The target is a bacterial ferredoxin.

Target sequence: MTRDIAGLTVEIDRTLCIGSGSCVGLAGEIFEIDEQNLVRFQEDPPDIDPERLKEACAVCPVDALRVYDDDEQVVP

Starting binder sequence: SPALEAEVTRELRRARTREERRAAVRRIMRRLEREGFSDQEIRRLIARAVVRAGRGEFGFEDVLKGRVRMSAEGARKFKEFWRGVRANQ

A model of the two together, with the target as the first chain:
């Protein structure tokens, strides 16, 4: 699943997600844990600081999140 | 099993890049699924292995310190997940 946030494209691979909630820890306005114990986007995620968004995605212990700045993958 | 967890930990440590680690996690999940482990068993085993391999503690510590805004149900589920993972350390 993908979403454009803060000028970046964020990709969640839910098949890799282990439900740790690390990204939620750093960006709870963007991410939440659903009823399947997997990460999803909040309904209306605000445009937060793009550096915080990248950090929130980068801390995923299984690297289930990718971030693109235009067409360049910047996370991982 | 402790032996399986140690094997998975070693495989994760062999990854030289984060993209290689992502690929390793995918391979491990597929293998454990074929061996008949449930999704929950797989997720917990991988969570323990990434902690032992030395990568996952950063985000985990921040959430345990209450720096995360979650729904009450979400926070409870997250803490229950990581409490179970840590009980095997």
């Amino acid at each position: 699943m993908t979403r454009d946030i803060a000028g970046l494209t964020v990709e969640i691979d839910r098949t890799l997600c282990i439900g740790s909630g690390s990204c939620v820890g750093l960006a709870g306005e963007i991410f939440e844990i659903d009823e399947q114990n997997l990460v999803r986007f909040q309904e209306d995620p605000p445009d937060i600081d793009p550096e915080r968004l990248k950090e929130a995605c980068a801390v995923c212990p299984v690297d289930a999140l990718r971030v693109y700045d235009d067409d360049e993958q910047v996370v991982p | 099993s402790p032996a399986l967890e140690a094997e998975v930990t070693r495989e994760l440590r062999r990854a030289r890049t984060r993209e290689e680690r992502r690929a390793a996690v995918r391979r491990i999940m597929r293998r454990l699924e074929r061996e008949g482990f449930s999704d929950q068993e797989i997720r917990r085993l991988i969570a323990r292995a990434v902690v032992r391999a030395g990568r996952g503690e950063f985000g985990f510590e921040d959430v345990l310190k209450g720096r995360v805004r979650m729904s009450a149900e979400g926070a409870r589920k997250f803490k229950e997940f990581w409490r179970g993972v840590r009980a095997n350390q």

All structures and binding effects described here are inferred by computation, and none has been observed experimentally.

The first design carries R26->Q and F78->W, and the predicted call is much worse. Binder R26, on helix 2, forms a salt bridge with target D13 and rests against L16, while F78, on helix 5, only grazes target S20, G21 and S22. The variant cannot be placed reliably on the target. Lost charge or added bulk could be responsible, and the starting binder remains the working design.

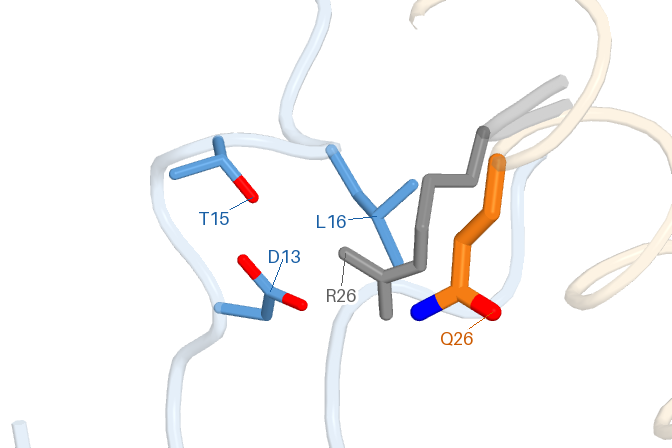
R26->Q beside target D13, T15 and L16, with the old side chain in gray, the new one in orange and target residues in blue. Only one of the repeated predictions is pictured each time, with dashes for its possible hydrogen bonds; a bond that most other predictions lack is treated as absent in the text.

For E57->P, the computed verdict is an equivalent binder. This binder loop position has no lasting contact as glutamate, whereas proline lies against target P61, and binder K77 also reaches target I33. The added contacts bring no clear benefit, and the replacement is not kept.

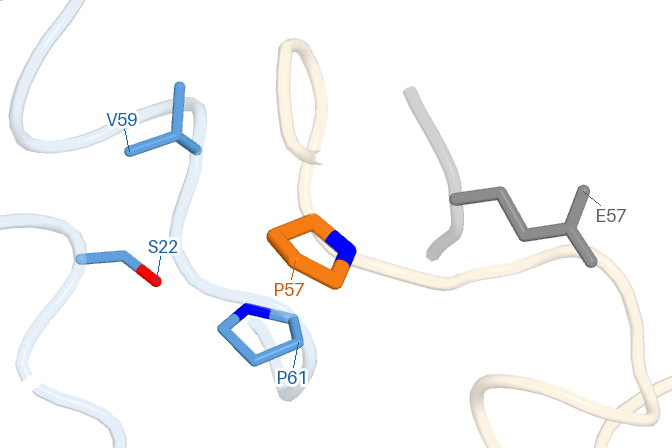
E57->P near target S22, V59 and P61, with the old binder superposed on the new pose.

Together, R22->Y and R43->H sharply decrease predicted affinity. Binder R22, on helix 2, pairs with target D13, hydrogen-bonds to the D63 backbone and lies against L16 and the like-charged R66. Binder R43, on helix 3, contacts target I18 and L38 and bonds to the Q36 backbone. Neither ring reproduces arginine's reach and charge, which may explain why no dependable complex emerges.

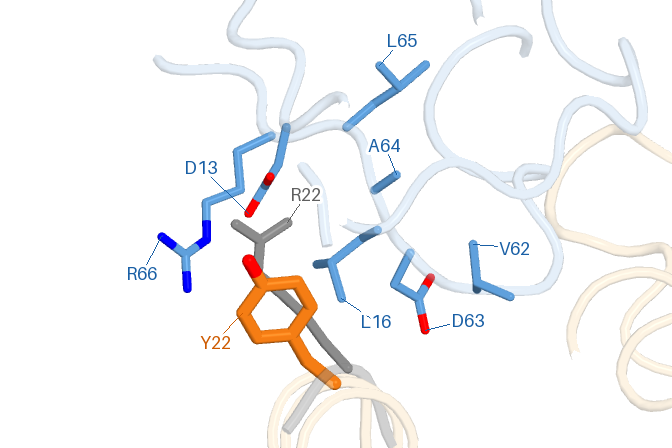
R22->Y among target D13, L16, D63 and R66, with the variant superposed on the earlier pose.

What R18->M, R67->Q and F78->Y do to modelled binding is greatly reduce it. Binder R18, on helix 2, makes a salt bridge with target D63, bonds to the A58 backbone and touches P76. Methionine cannot supply those polar interactions, but the binder's noncontacting loop residue R67 and peripheral F78 change too. With the variant's placement uncertain, the cause stays unresolved.

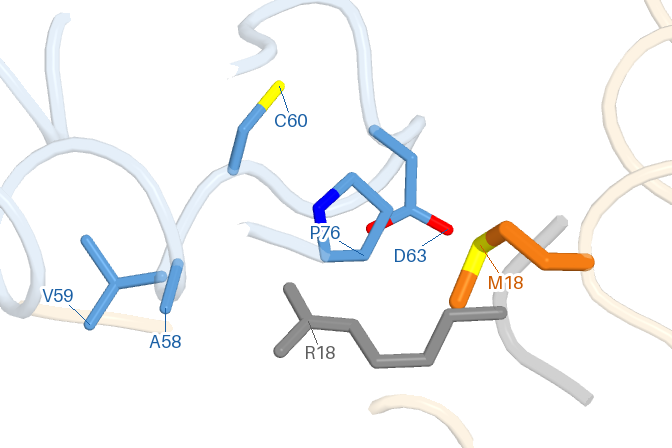
R18->M near target A58, D63 and P76.

If the binder undergoes R22->L alone, its complex is predicted to form far less readily. No reliable binding arrangement is found. Leucine could in principle still cover target L16, but it can neither pair with D13 nor donate a side-chain hydrogen bond to D63. This isolated replacement suggests that the site needs arginine's polar tip as well as its hydrocarbon stem.

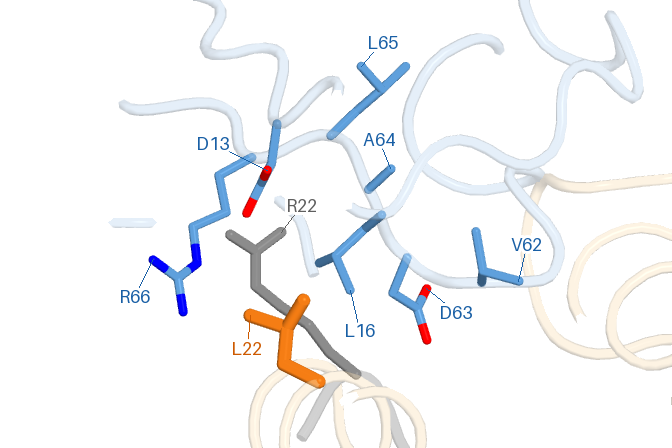
R22->L near target D13, L16, D63 and R66, with the variant superposed on the earlier pose.

For M29->L, D62->M and W82->N, the predicted call is much worse. Binder M29 sits against target L16 and W82 against S20, while D62, on helix 4, makes no persistent contact. The variant has no trustworthy placement. Altered packing at either contact, or an effect on the binder's own fold, could account for this.

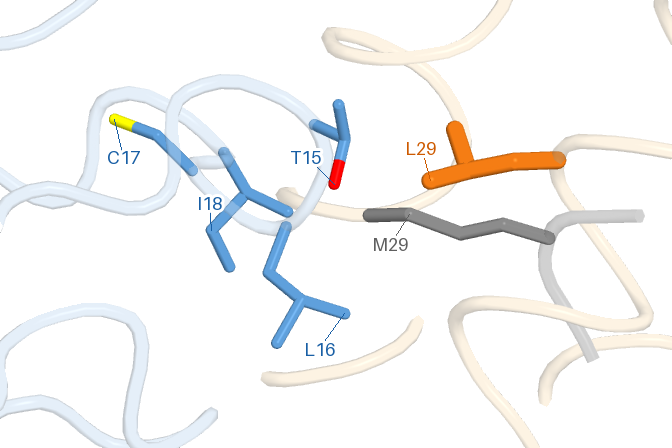
M29->L beside target T15, L16, C17 and I18.

The design with R55->Y, K65->A and E73->K receives a computed verdict of little change. None of the original binder residues holds a contact, and among the new ones only Y55, in a loop, brushes target P61. Elsewhere, binder F58 gains target L26, and K77 gains I33 and a hydrogen bond to N37. These additions yield no net advantage, so the working design is unchanged.

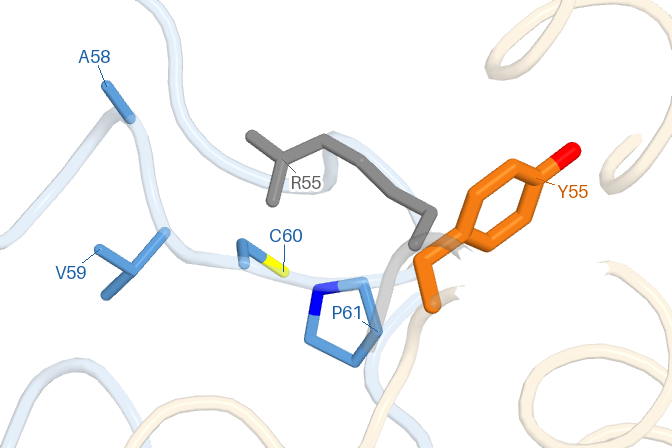
R55->Y near target A58, V59, C60 and P61.

Within the binder, S71->E and K77->I increase predicted affinity. Neither position previously engages the target consistently. Loop residue E71 now forms a backbone-to-backbone hydrogen bond with target G25, despite the like charge of target E29 nearby, and I77, on helix 5, settles against target I33. Binder R18 also gains a bond to the target C60 backbone. Isoleucine plausibly suits its nonpolar partner better than lysine does, although the replacements cannot be credited separately. Both enter the working design.

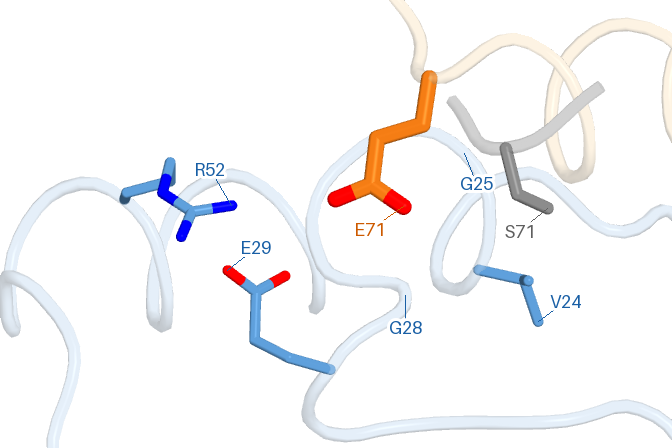
S71->E near target G25, E29 and R52, with the old binder superposed on the new pose.

The effect of R18->Y, E19->K and A75->L on modelled binding is a large reduction. Besides removing binder R18's salt bridge to target D63, the design reverses the charge of binder E19, which pairs with target R66 and hydrogen-bonds to Q73. Leucine also adds bulk where binder A75 skims target G25. The complex cannot be modelled with confidence, and repulsion between lysine and R66 is one possible reason.

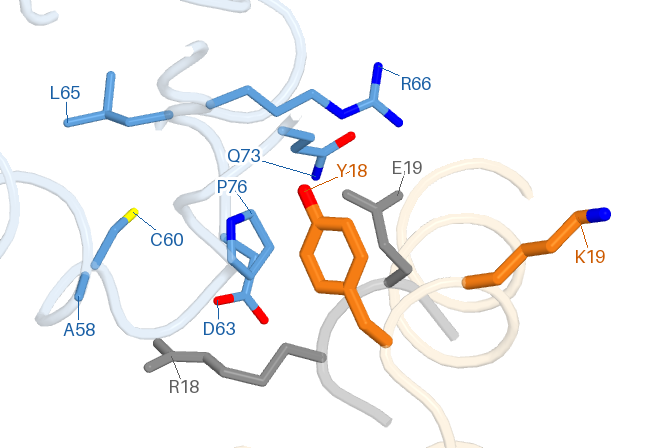
R18->Y and E19->K near target D63, R66, Q73 and P76, with the variant superposed on the earlier pose.

With R55->K, the complex is expected to form much less readily. No convincing placement survives, although binder R55 has no stable target contact and lysine preserves its charge. The contacts do not explain this result, particularly as tyrosine is tolerated here in an earlier combination.

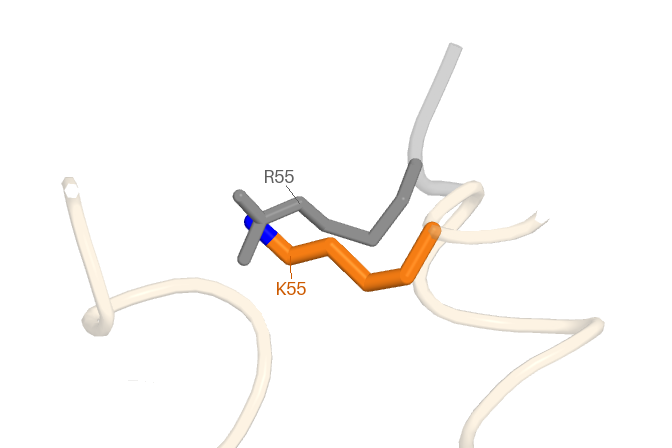
R55->K, with no target residue close enough to be drawn.

For G56->V, E57->P and W82->L, the predicted call is better. In the binder loop, previously without firm contact at these positions, V56 grazes target P61 and P57 rests on V59. Meanwhile, L82 gives up tryptophan's contacts with target S20 and P61, and binder F78 and F81 lose S22 and G19, respectively. Binder R43 trades its hydrogen bond to the target Q36 backbone for bonds to those of T15 and C17, and M70 gains target L26. A stiffer, less polar loop may suit the V59–P61 surface, but proline alone is neutral in the starting binder, so the gain belongs to the combination. All three are carried forward.

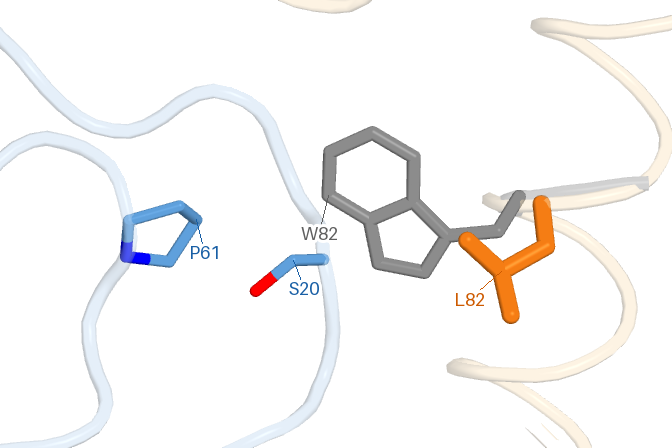
W82->L beside target S20 and P61.

For F58->K, the computed verdict is an improved binder. Phenylalanine, on binder helix 4, lies against target V59, whereas lysine has no sustained contact. Its neighbours P57 and F60 now both meet target P61, while binder E19 loses target P76, R22 loses a bond to the A64 backbone, and M70 loses L26. Removing the ring may let this segment seat more closely around P61, and a positive charge may suit this acidic target. K58 joins the working design.

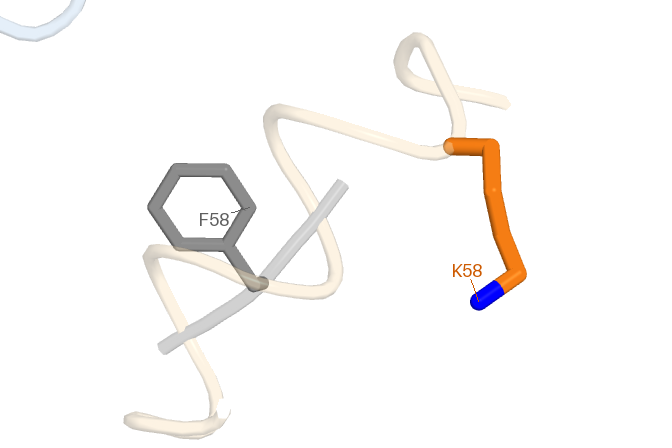
F58->K, with the old binder superposed on the new pose and no target residue close enough to be drawn.

The replacements R18->K and I77->Q markedly decrease predicted affinity. Binder K18 still touches target D63 and P76 but lacks arginine's salt bridge and its bond to the A58 backbone. Binder Q77 retains contact with target G21 and I33 and adds a hydrogen bond to the G19 backbone. That bond may not repay the loss at position 18 or the cost of placing an amide against I33.

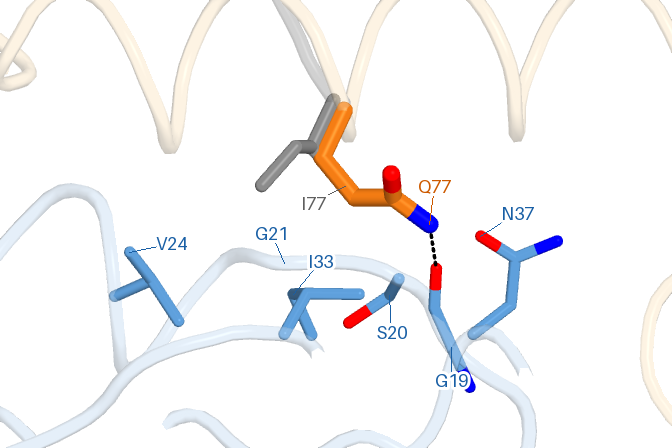
I77->Q among target G19, G21, V24 and I33.

What I46->M and E71->I do to modelled binding is reduce it severely. Binder I46, on helix 3, fits against target I18, which methionine only brushes. In the working design, E71 bonds to the backbones of target G25 and G28 and pairs with R52, whereas I71 merely grazes S20. The binder shifts, and its P57 and F60 leave the target's V59–P61 surface. Looser packing, loss of the polar loop attachment, or both may drive this movement.

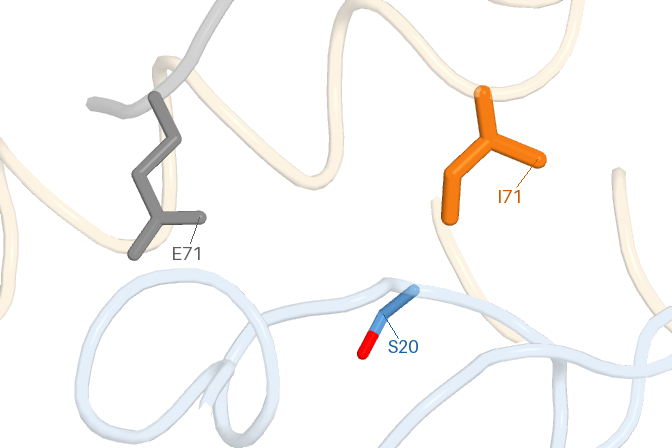
E71->I near target S20, with the old binder superposed on the new pose.

If the binder undergoes R43->E and F60->K, the complex is predicted to form far less readily. Glutamate cannot donate binder R43's hydrogen bonds to the target T15 and C17 backbones, and lysine removes the ring that covers target P61. Either could explain the absence of a reliable complex.

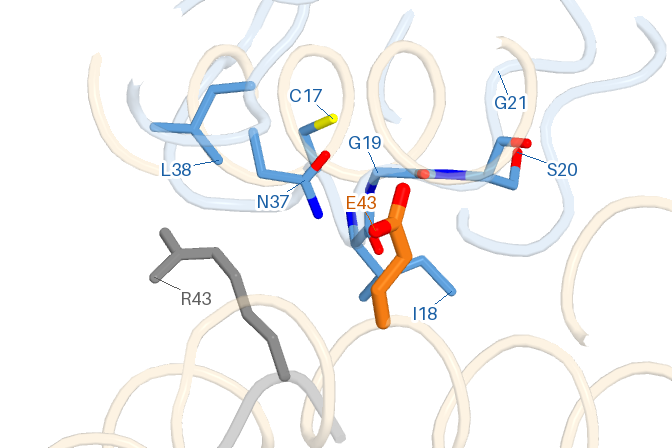
R43->E near target C17, I18 and L38, with the variant superposed on the earlier pose.

For R43->M and A47->I, the predicted call is much worse. Binder M43 loses the backbone hydrogen bonds and the contact with target L38, and only skims I18. Binder I47 reaches target I18 and P61, where alanine just grazes I18, but binder I46 loses I18 and P57 loses V59. The larger residue seems to displace existing packing, and nonpolar contact apparently fails to substitute for arginine's bonds.

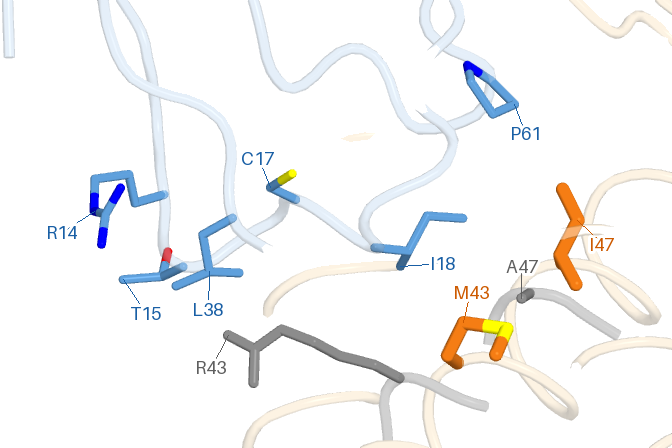
R43->M and A47->I near target T15, C17, I18, L38 and P61.

The design with R22->F, R26->K and G59->D has a computed verdict of strongly impaired binding. Binder F22 and K26 still cover target L16, but neither pairs with D13, and position 22 loses its bond to the D63 backbone. Binder E19 also loses target R66 and Q73, and R43 loses I18. Binder D59 meets target V59 more fully than glycine does, yet this appears to be poor compensation for the disrupted polar network.

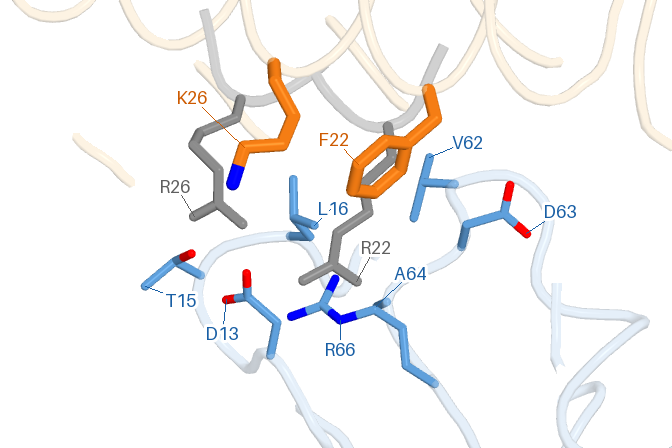
R22->F and R26->K near target D13, L16, D63 and R66.

Together, R18->G, G59->T and E71->N leave predicted affinity about the same. Binder G18 gives up the salt bridge to target D63 and the bond to A58, while T59 turns glycine's glancing contact into packing against target E55 and V59. Binder N71 loses target R52 and G28 but bonds to the V24 and G25 backbones and no longer places a negative charge beside E29. These changes may offset one another, so neither R18 nor E71 appears indispensable. The replacements are not adopted.

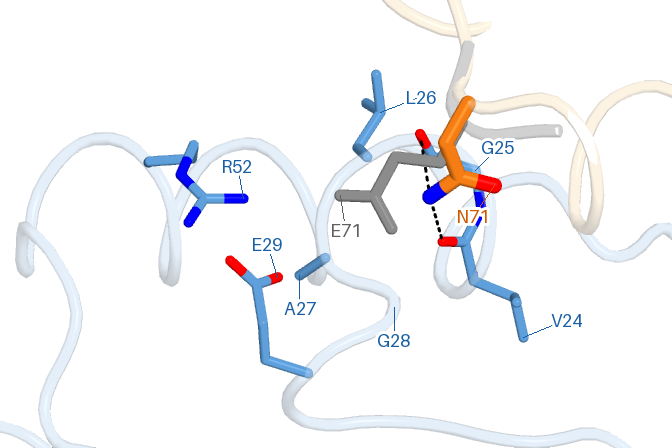
E71->N near target V24, G25, G28, E29 and R52.

The best design overall carries G56->V, E57->P, F58->K, S71->E, K77->I and W82->L. It is predicted to bind far better than the starting binder, with a confidently modelled interface.

Final binder sequence: SPALEAEVTRELRRARTREERRAAVRRIMRRLEREGFSDQEIRRLIARAVVRAGRVPKGFEDVLKGRVRMEAEGARIFKEFLRGVRANQ

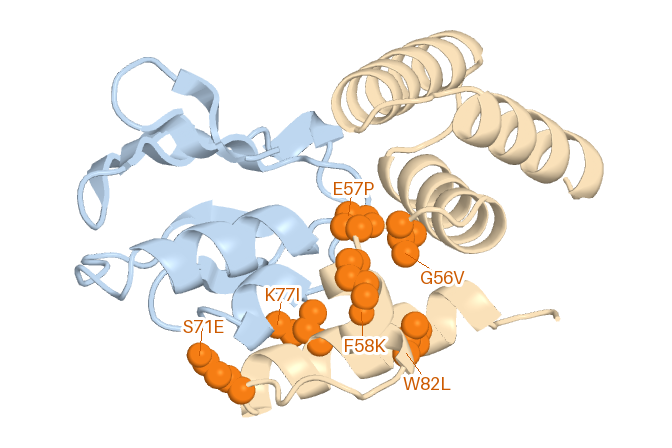
The final complex, with the target in pale blue, the binder in pale orange and side chains that differ from the start as orange spheres.

The predictions favor a binder that combines polar anchors with closely fitted nonpolar packing. Arginine at binder position 22, serving target D13 and D63, has the most direct support. Evidence from combined replacements also favors R26 opposite target D13, E19 opposite R66, and R43 against the T15 and C17 backbones. Binder R18 usefully pairs with target D63, although one combination does without it. Binder position 71 appears to suit a polar residue, glutamate or asparagine, that holds the loop against target G25.

Around these anchors, the favored design covers target L16 with V25 and M29, I18 with I46 and F81, the V59–P61 surface with V50, P57 and F60, and I33 with I77. Lysine is preferred to phenylalanine at binder position 58. The predictions caution against exchanging anchoring arginines for nonpolar or aromatic residues, reversing charges at the interface, and assuming that lysine can stand in for arginine or that an added contact raises predicted affinity.